# Fitting an antibody to tRNA selenocysteine 1-associated protein 1

The target is tRNA selenocysteine 1-associated protein 1, from a bony vertebrate. The sequence used here may represent a single domain of the protein.

Target sequence: MAASLWMGDLEPYMDENFISRAFATMGETVMSVKIIRNRLTGIPAGYCFVEFADLATAEKCLHKINGKPLPGATPLLSLQLPHLGS

The site spans β-strands, a helix and the adjoining loops. One strand carries L5, W6, M7 and G8, then runs into a loop bearing the acidic D9 and E11. Another strand carries Y47, while the helix presents E59, L62, H63 and I65, with N66 just beyond its end. The binder is an antibody Fv.

Starting design: VH: EVQLVESGGGLVQPGRSLRLSCTASGFTLSDHSMSWVRQAPGKGLEWVAEIKEEANEYHTEYAESVKGRFTISRDDSKSIVYLQMNSLRTEDTALYYCTRMKPSMGIIIRGSDRYKGVWGKGTTVTVSS VL: DIQMTQSPSSVSASVGDRVTITCRASQSIGISLNWYQQKPGKAPKLLIYAASFLESGVPSRFSGSGSGTDFTLTISSLQPEDFASYFCQQSFNTPYTFGGGTKVEME

Predicted structure:
């Protein structure tokens, strides 16, 4: 059945569409992306859940990505503002 | 710099209550799930309870052995996690650790140390008649 | 609850030896398996998470492998500081159960 990955250390510009396209760039189709937001303020908490069709796909993606930047991520020396959350 | 310090342990008789405290420093507690893990003398590790952060509605989970007797809670404004232990039994005798566990099935896309696992030194609870 | 069966319960080894510790889950846990090191009087220290990823600062002589139900921690060349107890833990479902431990001691 479907499986989810927790994915943390997100930058503010990494919305659901960005994350979905990043996985597609790696050849992986995700079923959904849910950015977790503070319930009172609406501010992103800095992590999301990514749903996959099965556990094997989720584990493959974990091995491909953990500790590495997502495809399309902006380098830290760019004009992008740094992530401000902890 | 990141520290967890447990307190509140002691010697108590069966049927009594204790409240353990875990003071967090060097990180923002409100961003993290927290757990208690215990270790009986000369024995292995047993996960006891978990409380999620505010973004996950403070959801709690308990080991079956403590369900209904123990309550995990948190006060993020004071950076403290609690374990209220009621109806204590001799088998609850253990060293109790507060811990910030690494997320299961998790990816850290920038490789930061913000999500490293952290353990305190523990506080001893002895339940004896 | 998912039971974690760890073997051996103890091993006598010398510095430089290759040490292998195994852990079996009572049902599939995918790769949701952690390995911890614990020295006497100290808190556990995470070595390996998600079956095979080294925690930051852990020496490369430690490695983990496996998926599903069968998992292995390997120390490729035992060092004096590696004499300790080792525990596996499944992180798939609550309760996050631990194996019974393996004590690695000097021969």

Binder residues take the prefix H: for the heavy chain or L: for the light chain, and target residues have no prefix. Numbering is sequential along each chain and follows no antibody scheme. All structures and outcomes here are computed rather than measured, so every effect on binding should be read as a prediction. Each mutant is made from, and compared with, the best design so far.

## CDR-H3 and the neighboring light chain

The triple replacement H:I109→T/H:R110→Y/L:F53→P is predicted to weaken binding to the target. In the starting design, H:I109 rests against M7, D9, L10, M14 and L70, H:R110 forms salt bridges with D9 and E11, and L:F53 covers L62, H63 and N66. The mutant cannot be placed reliably on the target, so its contacts are unknown. Losing nonpolar surface and a complementary charge could both matter, but the effects cannot be separated. The starting design stays.

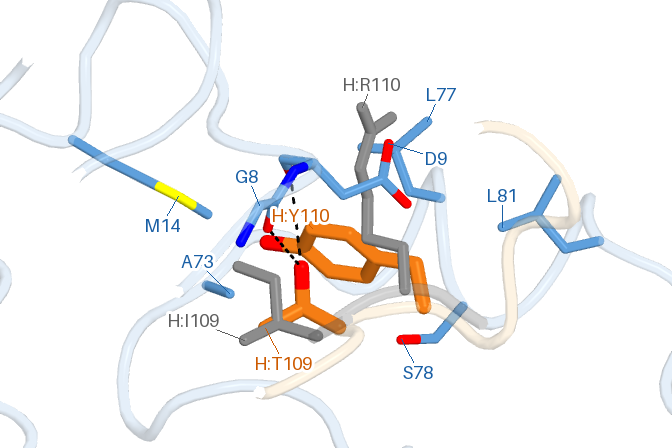
H:R110→Y and H:I109→T near target G8, D9 and M14, with old side chains in gray, new ones in orange and target residues in blue. Here and below, any dashes link polar atoms that lie close in one sampled model; the description keeps to bonds found in a majority of the models.

H:I107→K, applied to this binder, is expected to yield a looser complex. The isoleucine sits among L5, M7, L62, I65 and N66, between strand and helix, while its backbone hydrogen-bonds to those of W6 and G8. No dependable bound structure emerges for the lysine mutant. A likely difficulty is the cost of burying a charge in largely nonpolar surroundings, and the isoleucine is retained.

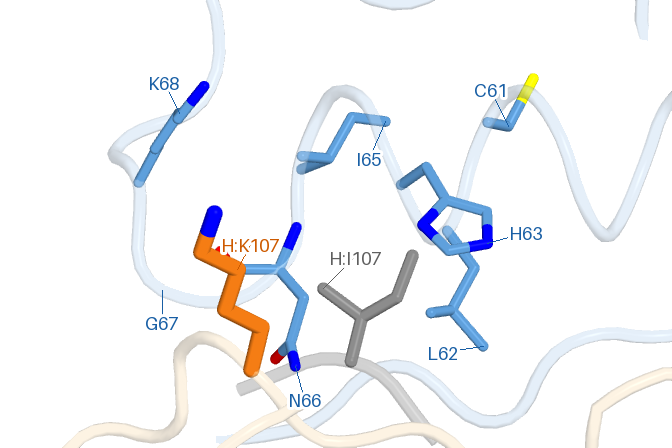
H:I107→K, laid onto the earlier design's pose, with target L62, I65 and N66.

With L:I31→K in CDR-L1, the modeled interaction is essentially undisturbed. The side chain moves from E59 to H63, but the backbone hydrogen bond to E59 persists, which may explain the tolerance. Elsewhere, H:M105 gains contact with L55 and H:S112 loses a hydrogen bond to D9. This mutant is not carried forward.

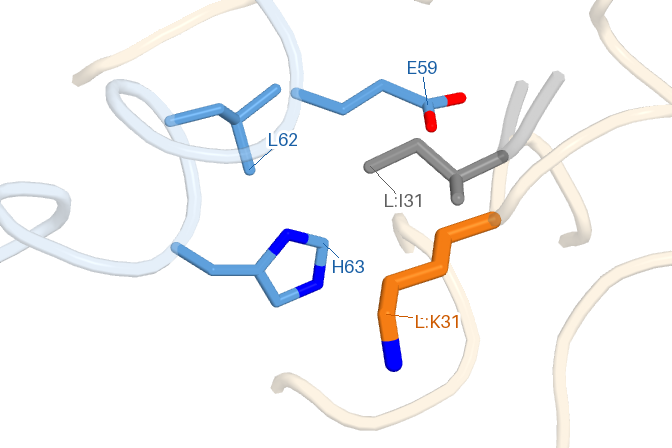
L:I31→K beside target E59, L62 and H63.

The combined replacement H:E57→D/H:I109→G/L:I31→L is predicted to leave binding about as it is. H:D57 packs against R39 and forms a salt bridge with it, where the glutamate only grazes it, and L:L31 keeps the contacts with E59. H:G109 gives up the isoleucine's broad packing and merely brushes D9. The binder also shifts, parting H:M105 and H:I107 from L62, and H:I108 from D9. Either the H:I109 side chain matters less than its contacts suggest, or the other changes offset its loss. The starting design remains the best so far.

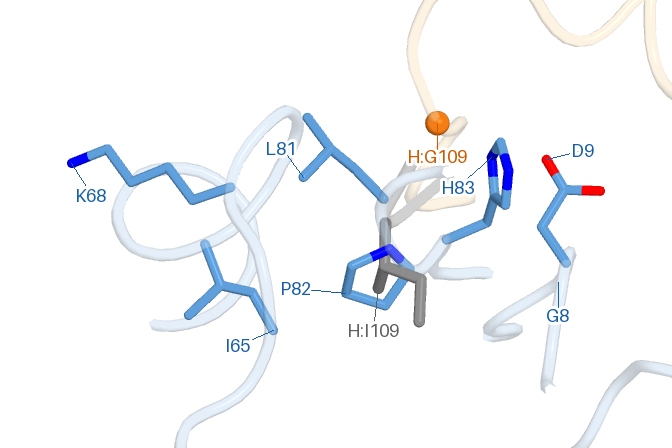
H:I109→G with target G8, D9, I65 and K68.

H:M105→G yields a binder with lower predicted affinity. The methionine lies against L5, A58, E59 and L62, and its backbone pairs with that of W6. The mutant's position on the target is uncertain. Glycine removes the side chain and makes the backbone more flexible, and either change could unsettle this stretch of CDR-H3. The methionine stays.

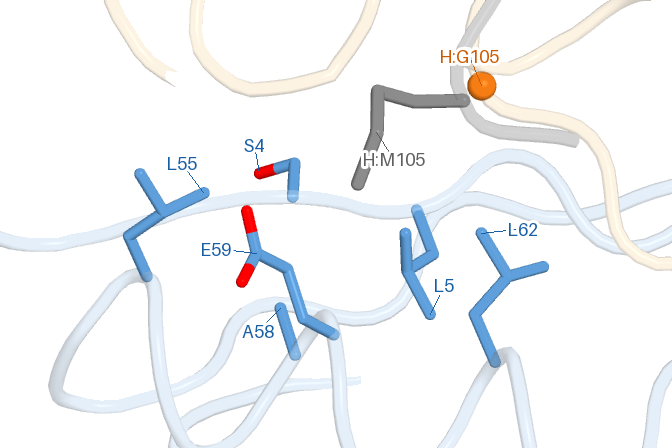
H:M105→G among target L5, A58, E59 and L62.

Due to H:P103→D, the computed interaction is undermined. Proline packs against W6 and restricts the shape of its own loop. Aspartate offers neither a nonpolar ring nor that restraint, which is a plausible explanation, although there is no trustworthy model of the new complex to check it against. The replacement is dropped.

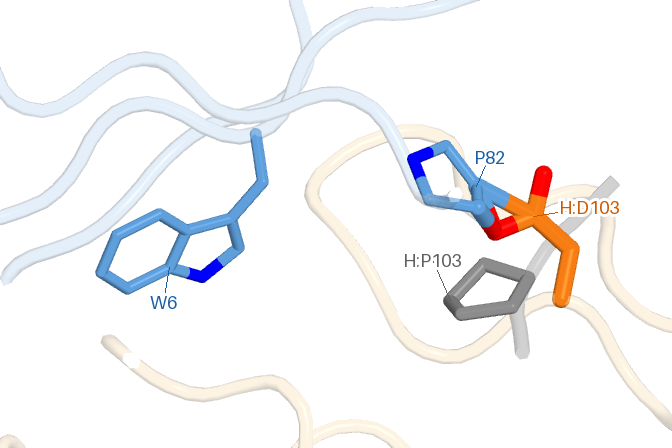
H:P103→D near target W6 and P82.

The CDR-H3 and framework replacements H:S104→L/H:R114→Y/L:Y49→T are together expected to weaken binding. H:S104 has only glancing contact with W6, whereas H:R114 forms a salt bridge with D9 and L:Y49 hydrogen-bonds to N66. Tyrosine cannot supply the arginine's charge, and threonine may be too short to reach N66. With no well-defined binding mode for the mutant, the blame cannot be assigned to any one replacement, and none is kept.

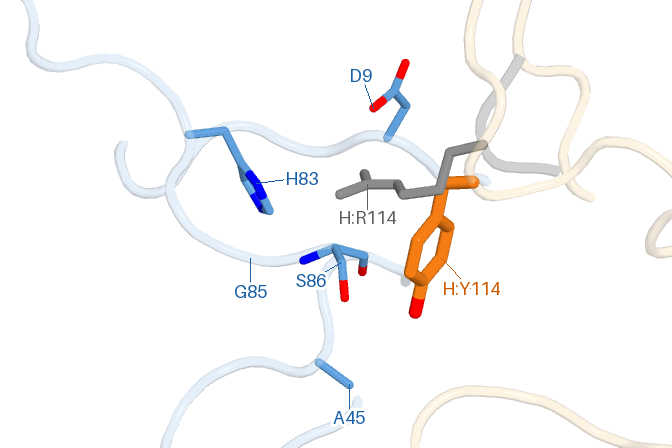
H:R114→Y, laid onto the earlier design's pose, with target D9, A45 and H83.

H:I108→L/L:I31→K/L:S32→F, applied to the starting design, is predicted to yield a tighter binder. H:L108 keeps the backbone hydrogen bonds to N66 and G67 and extends its packing from D9 to W6 and G8. L:K31 again meets H63. Where L:S32 has no steady contact, L:F32 lays an aromatic ring against L5, E59 and L62.

The neighbors adjust as well. H:M105 leaves L62, and H:R110 loses its side-chain hydrogen bond and salt bridge to D9, while the backbones of H:R110 and H:G111 gain hydrogen bonds to that residue. Since L:I31→K alone makes little difference, the new packing by leucine, phenylalanine or both is the likelier source of the gain. All three replacements enter the best design so far.

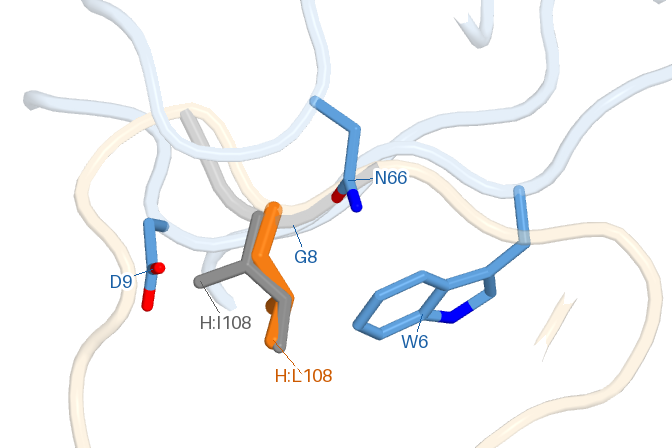
H:I108→L with target W6, G8, D9 and N66.

## CDR-H2 and CDR-H3 along the target's sheet

With H:E57→D alone, the predicted strength of the interaction is about the same. In the current design the glutamate already packs against R39, and aspartate trades that packing for a salt bridge. Charge pairs near a protein surface often gain little because both partners must shed water, which may be the case here. H:E57 is retained.

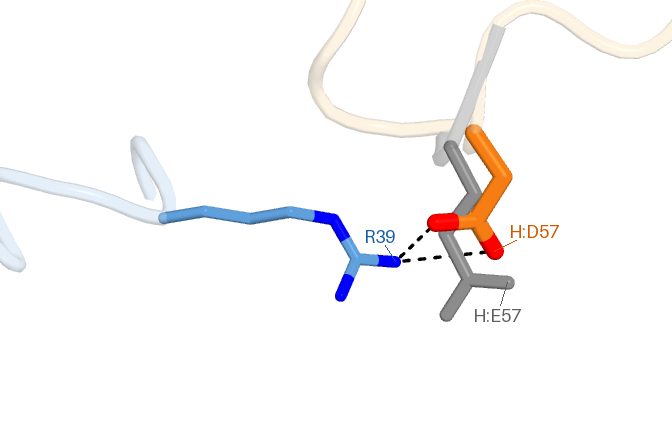
H:E57→D beside target R39.

The CDR-H3 replacement H:S104→V is predicted to strengthen binding. Serine and valine both only skim W6, and the one change elsewhere is a loss of packing between H:M105 and L5, so the contacts do not explain the gain. One possibility is that β-branched valine favors an extended backbone next to the segment that pairs with the target's strand. H:V104 is carried forward.

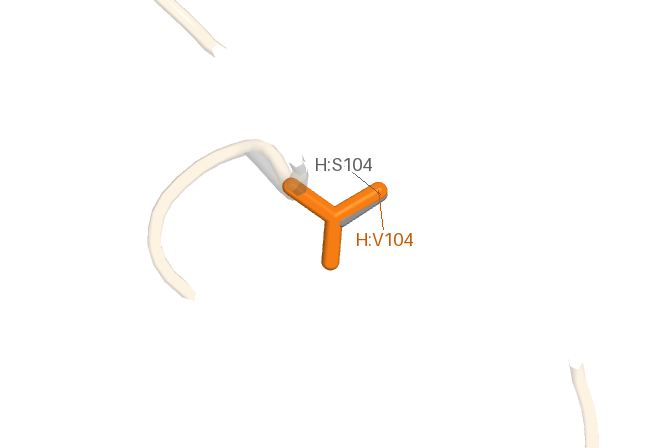
H:S104→V, with no target residue close enough to be drawn.

H:N56→L, in CDR-H2, yields a binder that is modeled as tighter. The asparagine hydrogen-bonds to Y47, whereas leucine packs against I36, Y47 and F49. These aliphatic and aromatic side chains form a largely nonpolar patch, and a well-fitting cover for it is apparently worth more than the hydrogen bond. H:L56 joins the best design so far.

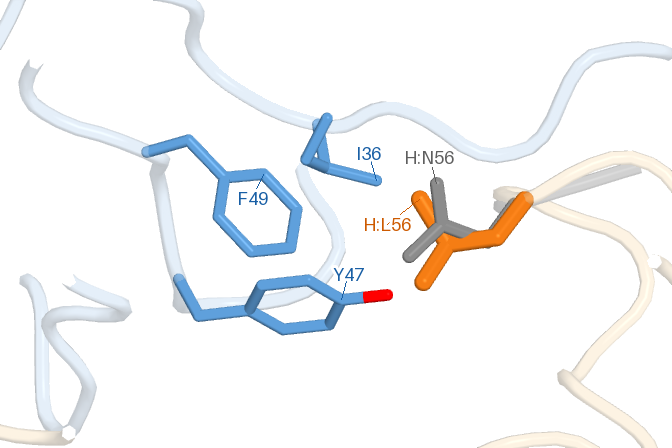
H:N56→L with target I36, Y47 and F49.

Due to H:Y115→R, the interaction is expected to weaken. Both side chains pack against W6, and H:L108 even gains contact with D9, so the pattern of contacts does not account for the loss. An aromatic ring may simply be a better partner for this tryptophan than a flexible, charged chain. The tyrosine stays.

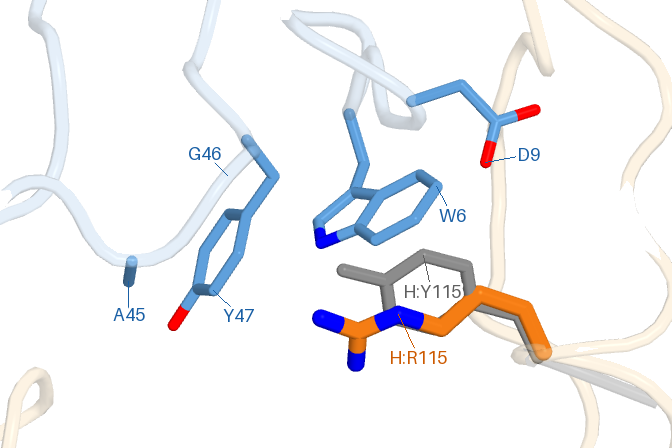
H:Y115→R near target W6, D9 and Y47.

The CDR-H3 replacement H:I107→R is predicted to weaken binding greatly. Arginine abandons the isoleucine's seat among L5, M7, L62 and I65, loses the backbone pairing with W6 and G8, and makes only faint contact with W6 and N66. The disturbance spreads: H:L108 no longer packs against G8, H:I109 loses its backbone hydrogen bond to G8, and H:L56 leaves Y47. Together with the lysine mutant, this suggests that the pocket accommodates long, charged side chains poorly. The replacement is rejected.

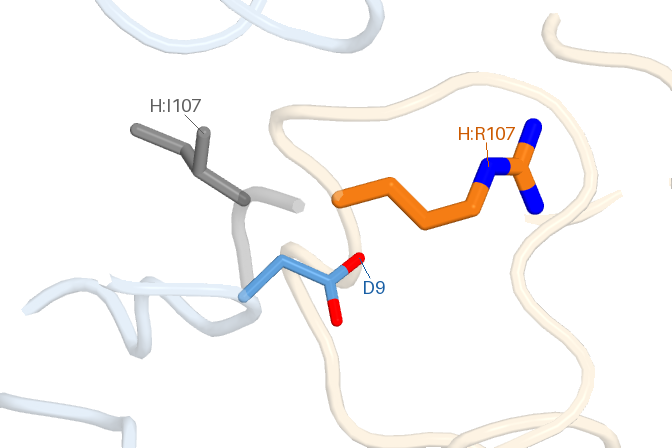
H:I107→R near target D9, with the old binder laid onto the new pose.

H:G106→F yields a far looser binder in the prediction. Glycine lies just within reach of W6, L62 and N66. Phenylalanine does pack against W6, but H:E54 loses its hydrogen bond to the R39 backbone, H:L56 loses Y47, and H:I109 no longer pairs with G8. There is probably too little room for a ring unless the binder moves, and the loop may also need glycine's backbone freedom. A residue with little contact is thus not necessarily a vacancy, and H:G106 is kept.

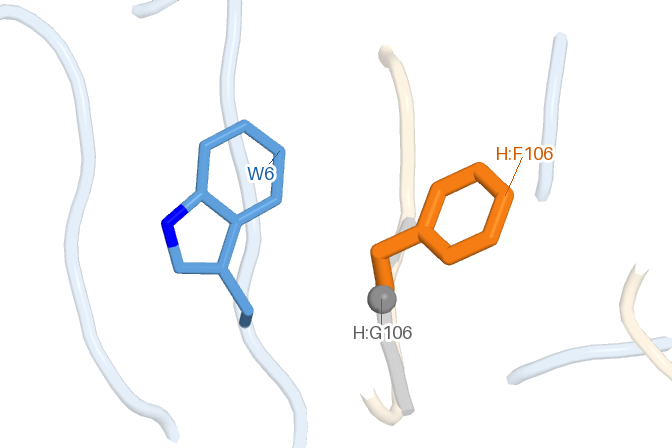
H:G106→F beside target W6.

With H:L56→W, the computed interaction is severely undermined. Tryptophan keeps contact with F49 but loses the leucine's packing against I36 and Y47. Leucine is favored over both the polar asparagine and this much larger ring system, so the patch seems to select for shape as well as nonpolar character. The leucine remains.

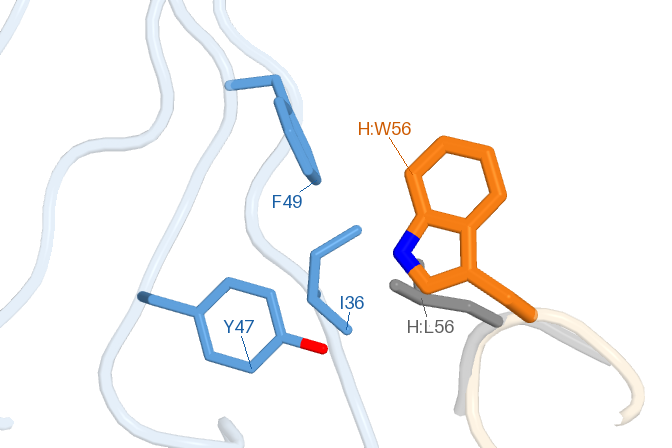
H:L56→W with target I36, Y47 and F49.

## The interface as a whole

The best design overall carries H:N56→L/H:S104→V/H:I108→L/L:I31→K/L:S32→F. It is predicted to bind far better than the starting design, and its interface is modeled with confidence.

Final design: VH: EVQLVESGGGLVQPGRSLRLSCTASGFTLSDHSMSWVRQAPGKGLEWVAEIKEEALEYHTEYAESVKGRFTISRDDSKSIVYLQMNSLRTEDTALYYCTRMKPVMGILIRGSDRYKGVWGKGTTVTVSS VL: DIQMTQSPSSVSASVGDRVTITCRASQSIGKFLNWYQQKPGKAPKLLIYAASFLESGVPSRFSGSGSGTDFTLTISSLQPEDFASYFCQQSFNTPYTFGGGTKVEME

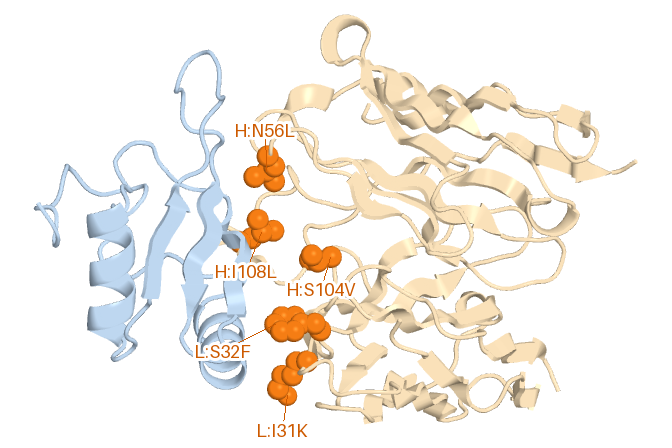
The final complex, with the target in pale blue, the binder in pale orange and the side chains that differ from the start as orange spheres.

The predictions favor a binder whose CDR-H3 pairs its backbone with the target's strand at W6 and G8, through H:M105, H:I107 and H:I109. Along this loop they favor methionine at H:105, glycine at H:106 and, above all, a nonpolar residue such as isoleucine at H:107 to fill the space between strand and helix. Valine is preferred to serine at H:104, and W6 is well served by the rings of H:P103 and H:Y115. H:R110, H:G111 and H:S112 meet the acidic loop with positive charge and hydrogen bonds, although no mutant isolates their contribution.

Around this core, the predictions favor nonpolar side chains that fit their patches. Leucine at H:56 suits I36, Y47 and F49. The aromatic L:F32 and L:F53 cover the helix around L62, and H:L108 rests on W6 and G8, though the evidence for these comes only from combined replacements. The changes to avoid are a charge at H:103, H:107 or H:115, removal of the H:105 side chain, and a bulky ring at H:106 or H:56.